Designing an antibody against a YbjN domain-containing protein

A glycine, with no side chain to shield its backbone, sits just past the end of a helix in our target, a YbjN domain-containing protein from Bacteroidota. The site around it includes acidic loops, a strand and a second helix. All structures and binding effects here are computed, and none is measured.

Target sequence: MYEEIISRVEATLKTLGIEPSEAKTGEGQYNINKDEKTEVLVDVWSENDRTFFQVMSPVTKINDDTRIEVLKMLLEENHGMVEAAFTLIQGQIFVKETIECSAFFNQERAISVITRIAFYSETYMTKWNNV

Starting antibody Fv: VH: QVQLQQSGAELVKPGASVKLSCKASGYTFTSYFMYWVKQRPGQGLEWIGEISPHSGDTNFNEKFKSKATLTVDKSSSTAYMQLSSLTSEDSAVYYCTRTALGAYWGQGTLVTVSA VL: DIQMTQSPASLSVSVGETVTITCRASENIEGALAWYQQKQGKSPQLLVYAAEFLGDGVPSRFSGSGSGTQYSLKINSLQSEDFGSYYCQHYLTTPWTFGGGTKLEIK

Each chain is numbered sequentially, without an antibody scheme. Every variant is compared with the parent sequence, the best design so far.

Q: What does heavy-chain Y104L + light-chain Y91K do?

A: Predicted binding is greatly reduced. In the parent, heavy-chain Tyr104 hydrogen-bonds to target Glu36, and light-chain Tyr91 rests against target Thr15. Leucine cannot make that bond, and lysine may be awkward in a packing role. The variant has no reliable pose, so these explanations are inferences.

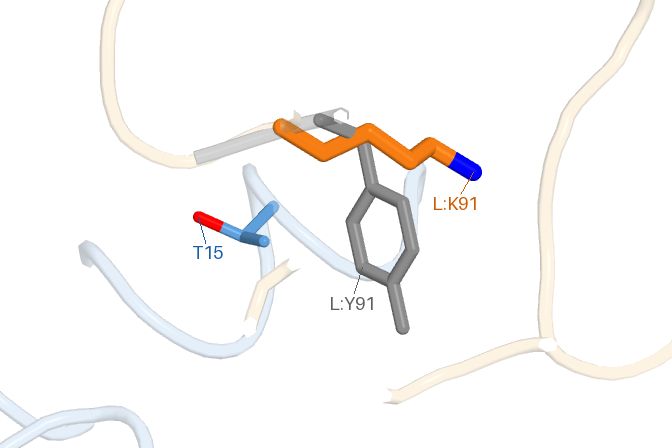
Light-chain Y91K near target Thr15, with the old side chain gray, the new one orange and target residues blue. Only one of the repeated predictions is pictured each time, with dashes for its possible hydrogen bonds; the text counts only contacts that most of the models share.

Q: How does heavy-chain F33Y + H54K + A100S with light-chain E30L fare?

A: It is predicted to bind much worse. Heavy-chain Phe33 covers target Lys14 and Gly17 to Glu19, His54 hydrogen-bonds to target Ser21 and Glu22, and Ala100 bonds to the backbone of target Leu16. Light-chain Glu30 touches target Glu108. With all these changed and no dependable pose, no single mutation can be blamed.

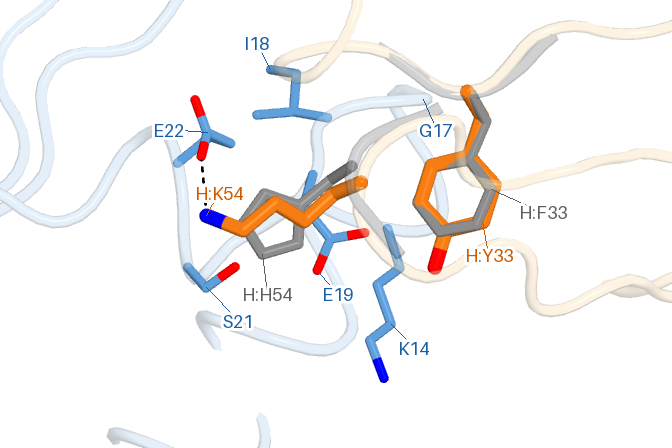
Heavy-chain F33Y + H54K with target Lys14, Gly17, Ile18, Glu19, Ser21 and Glu22.

Q: What about heavy-chain T30F + F33H with light-chain E30L + F53H?

A: The combination is predicted to be strongly deleterious, and its placement is uncertain. Heavy-chain Thr30 only grazes the target, but Phe33 covers the Gly17 loop, and light-chain Phe53 lies on target Thr115 and Arg116. Smaller, more polar histidines may fill these places poorly, though the other mutations could contribute.

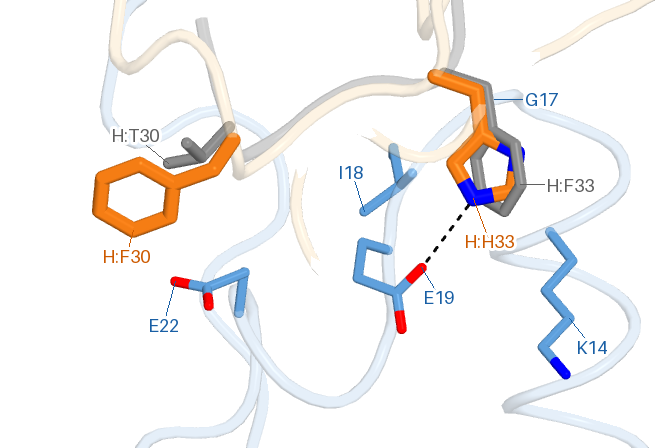
Heavy-chain F33H + T30F with target Lys14, Gly17, Ile18, Glu19 and Glu22.

Q: What follows from heavy-chain G26N + Y104E?

A: Predicted binding falls sharply, leaving no trustworthy pose. Heavy-chain Gly26 merely brushes target Asp35. Replacing Tyr104 with glutamate swaps a hydrogen-bond donor for a negative charge near target Glu36, a plausible source of repulsion.

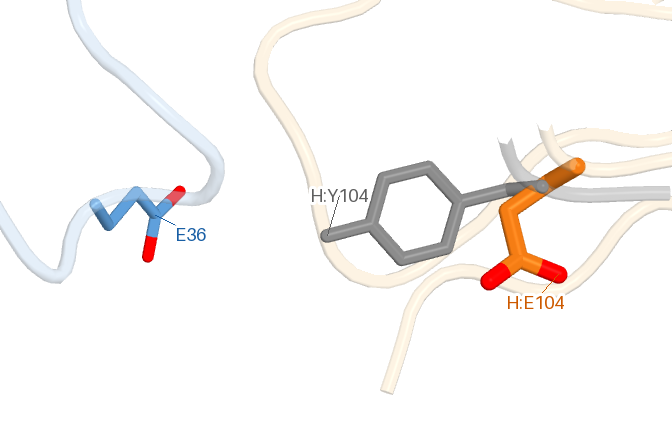
Heavy-chain Y104E beside target Glu36.

Q: What happens with heavy-chain S52F alone?

A: This variant is predicted to bind far worse. Heavy-chain Ser52, in CDR-H2, hydrogen-bonds to target Glu19. Phenylalanine removes the hydroxyl and probably crowds this acidic spot, although no credible pose emerges to show it.

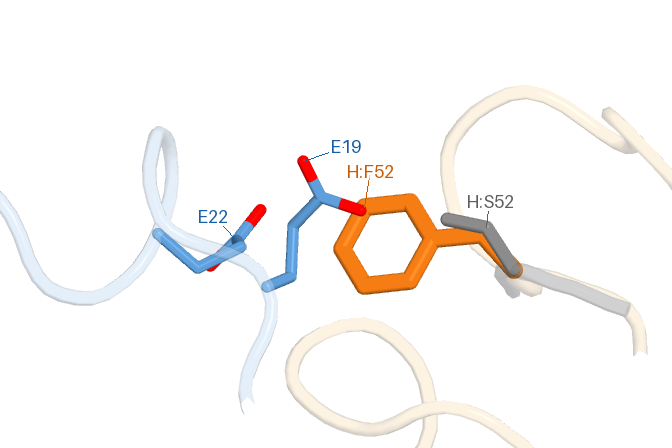
Heavy-chain S52F, laid onto the parent's pose, with target Glu19 and Glu22.

Q: How does heavy-chain Y32S + Y35H + L101F with light-chain F53H compare?

A: Predicted binding is much reduced, with no settled pose. Heavy-chain Tyr32 contacts target Ile18 and Asp35, Tyr35 touches target Gly17, and Leu101 nestles among target Leu16, Asn33 and Ile114. Shrinking the aromatics, including light-chain Phe53, may leave gaps, while phenylalanine may overfill the leucine's place.

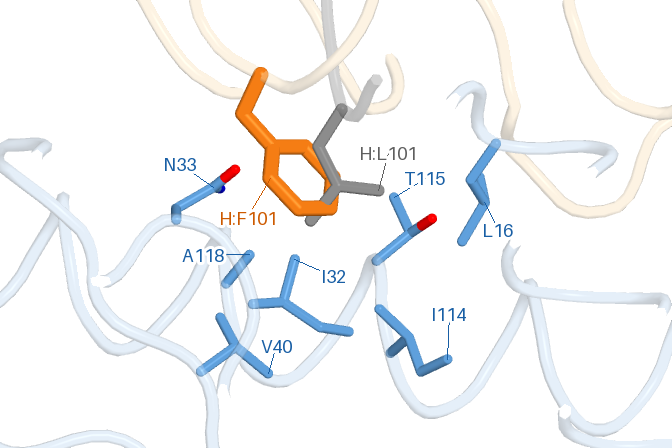
Heavy-chain L101F among target Leu16, Ile32, Asn33, Val40, Ile114, Thr115 and Ala118.

Q: And heavy-chain Y27V + light-chain Y91G?

A: The pair is predicted to be highly deleterious. The parent's rings lie against target Asp35 and Thr15, respectively. Valine and glycine offer much less surface, and glycine may loosen CDR-L3, but the variant cannot be placed well enough to tell.

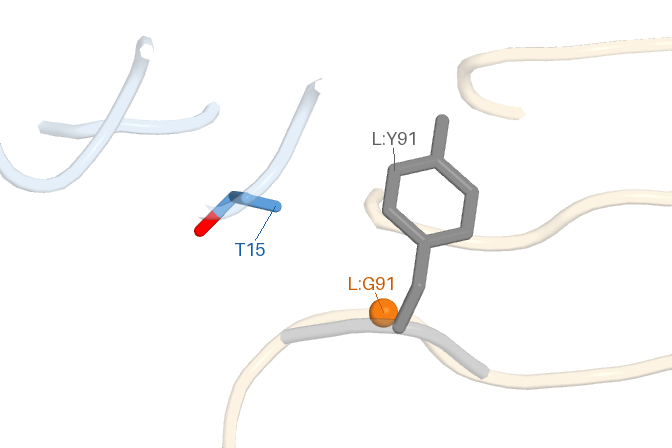
Light-chain Y91G, laid onto the parent's pose, near target Thr15.

Q: What is the effect of heavy-chain T99F + light-chain D56N?

A: Predicted binding is improved. Heavy-chain Phe99, like the threonine before it, only skims target Leu16 and Gly17. Light-chain Asn56 packs against target Glu122, where aspartate had brought like charges together, so relief of repulsion may help.

The heavy chain also resettles. Its Gln1 gains a hydrogen bond to target Glu36, and its Tyr32 and Arg98 bond to the backbone of target Asn33 and Lys34, while its Tyr27 and Thr28 let go of target Asp35. Neither mutation can be credited alone, and both enter the parent sequence.

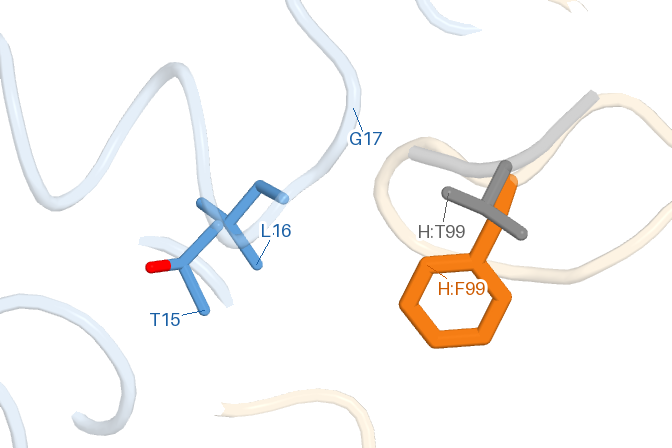
Heavy-chain T99F with target Thr15, Leu16 and Gly17.

Q: How does heavy-chain Y32Q + F33H + H54R with light-chain Y91Q do?

A: It is predicted to bind much worse and lacks a convincing pose. Heavy-chain Tyr32 and Phe33 pack on target Ile18, and light-chain Tyr91 on target Thr15, and all become more polar. Arginine might seem suited to target Glu19 and Glu22, which heavy-chain His54 contacts, but any benefit is hidden in this combination.

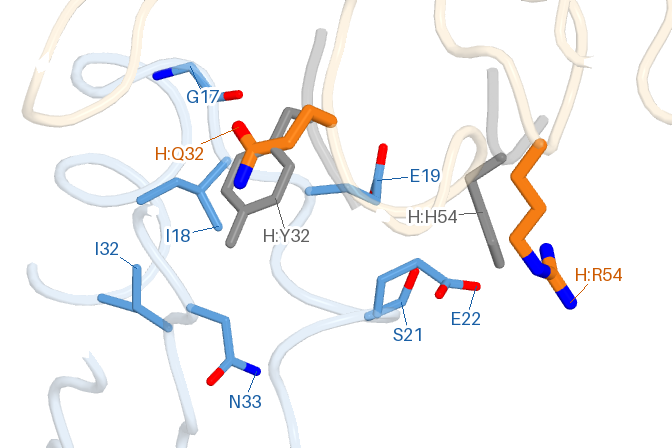
Heavy-chain H54R + Y32Q, laid onto the parent's pose, with target Gly17 to Glu19, Ser21, Glu22, Ile32 and Asn33.

Q: What does light-chain Y91F do by itself?

A: The mutation is predicted to be beneficial and joins the parent sequence. Tyrosine packed on target Thr15, whereas phenylalanine only brushes Thr15 and Leu16. Light-chain Tyr49 gains contact with target Phe119, and light-chain Leu92 loses its backbone hydrogen bond to Thr15. These contacts do not clearly explain the gain; perhaps the position suits a ring without a hydroxyl.

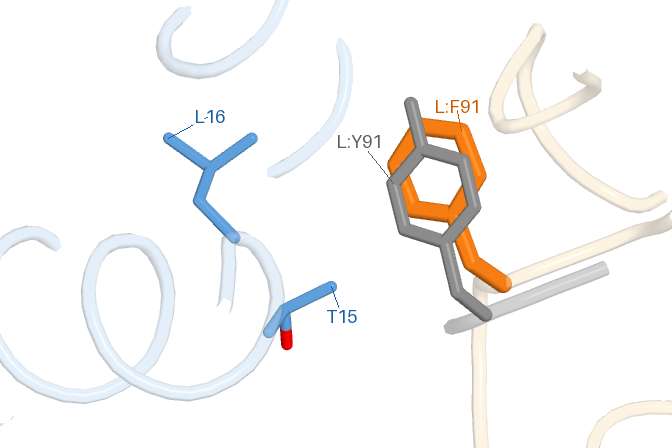
Light-chain Y91F beside target Thr15 and Leu16.

Q: What comes of light-chain E30R + F91L?

A: Predicted binding is greatly reduced, and the pose is unresolved. Light-chain Glu30 lies against target Glu108, so arginine looks attractive on charge alone. However, it is longer, and leucine removes the ring near target Thr15. Either could be responsible, although every variant lacking an aromatic at position 91 has fared badly.

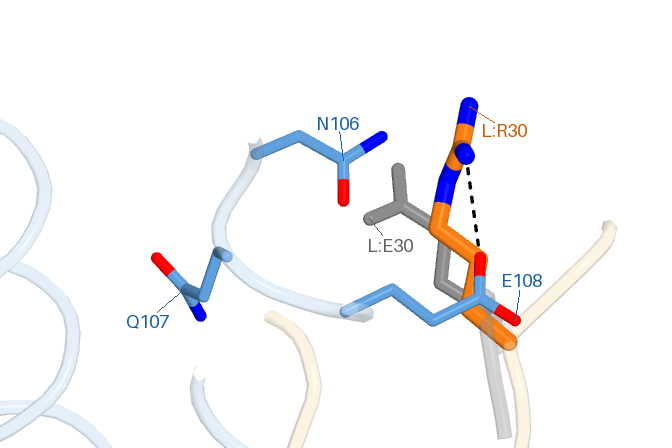
Light-chain E30R with target Asn106, Gln107 and Glu108.

Q: What about heavy-chain S31R + A100S?

A: Predicted binding is essentially unchanged, so the parent stays. Heavy-chain Arg31 keeps serine's backbone bond to target Glu19, reaches target Glu22, and hydrogen-bonds to target Asn31 and Asn33. Ser100 bonds to the backbone of target Leu16, which alanine only grazed in this parent. The new bonds may simply repay the cost of displacing water and ordering a long side chain.

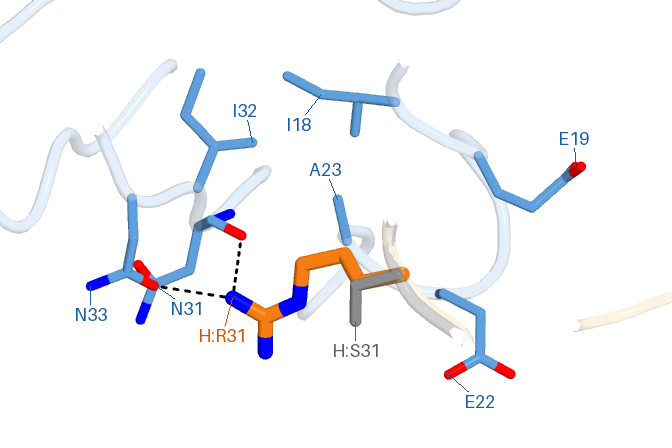
Heavy-chain S31R with target Ile18, Glu19, Glu22, Ala23 and Asn31 to Asn33.

Q: How does heavy-chain G26F + light-chain G55D fare?

A: The pair is predicted to be neutral and is not kept. Both glycines hardly touch the target. Heavy-chain Phe26 now packs on target Glu36, while heavy-chain Gln1 loses its bond there. Light-chain Asp55 forms a salt bridge with target Lys34 but sits near target Glu122. Gains and costs may cancel.

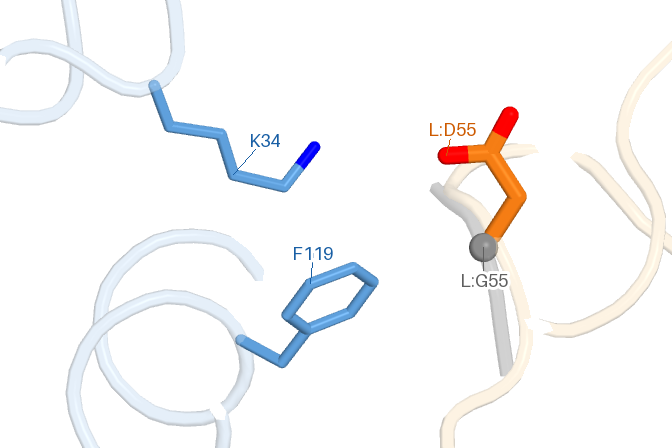
Light-chain G55D with target Lys34 and Phe119.

Q: What results from heavy-chain Y32V + H54G + A100S with light-chain N56D?

A: The variant is predicted to bind better and becomes the parent sequence. Heavy-chain Val32 gives up tyrosine's packing on target Ile18 and its bond to Asn33, and Gly54 gives up histidine's bonds to target Ser21 and Glu22. Ser100 again bonds to the backbone of target Leu16. In the light chain, Glu30 gains contact with target Gln107 and a backbone bond at Glu108, and Phe91 packs on target Thr15.

Smaller side chains may let the antibody seat differently, but no mutation is isolated. The restored light-chain Asp56 has no steady target contact, so its earlier repulsion seems to depend on the pose.

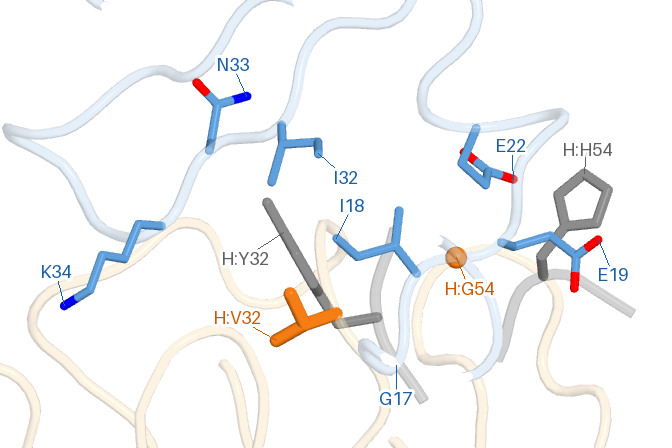
Heavy-chain Y32V + H54G with target Gly17 to Glu19, Glu22 and Ile32 to Lys34.

This last variant is the best overall, with a confidently modelled interface and predicted binding far better than at the start. It carries heavy-chain Y32V + H54G + T99F + A100S and light-chain Y91F.

Final antibody Fv: VH: QVQLQQSGAELVKPGASVKLSCKASGYTFTSVFMYWVKQRPGQGLEWIGEISPGSGDTNFNEKFKSKATLTVDKSSSTAYMQLSSLTSEDSAVYYCTRFSLGAYWGQGTLVTVSA VL: DIQMTQSPASLSVSVGETVTITCRASENIEGALAWYQQKQGKSPQLLVYAAEFLGDGVPSRFSGSGSGTQYSLKINSLQSEDFGSYYCQHFLTTPWTFGGGTKLEIK

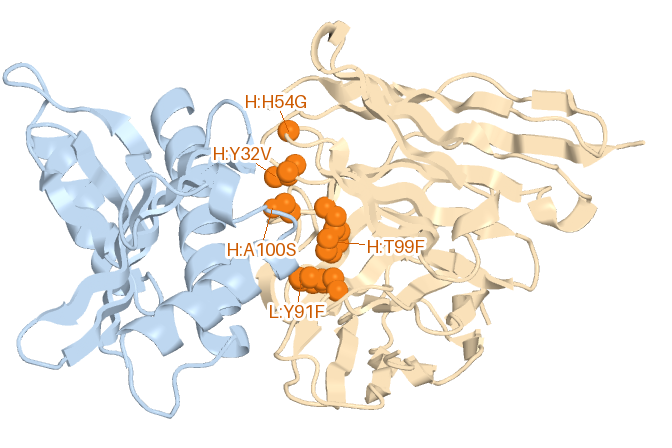
The final complex, with the target pale blue, the antibody pale orange and side chains that differ from the start as orange spheres.

What does this target want? The predictions favor hydrogen bonds to its exposed backbone, surrounded by nonpolar packing. Heavy-chain Phe33 covers target Gly17 and bonds to its backbone, while Ser100 and Arg98 reach the backbone of target Leu16 and Lys34. Heavy-chain Leu101 supplies an aliphatic side chain among target Leu16, Ile114, Thr115 and Ala118. Light-chain Tyr49 and Phe53 lay rings on the helix at Thr115 and Phe119, and light-chain Glu30 holds its Gln107 and Glu108 end.

The mutations tested alone give the firmest advice: the predictions favor phenylalanine over tyrosine at light-chain 91, beside target Thr15, and serine over a bulky ring at heavy-chain 52. More tentatively, they disfavor making the packing rings more polar at heavy-chain 33 and light-chain 53, or replacing heavy-chain Tyr104. Extra hydrogen bonds or a salt bridge at the rim bring no assured gain in predicted binding.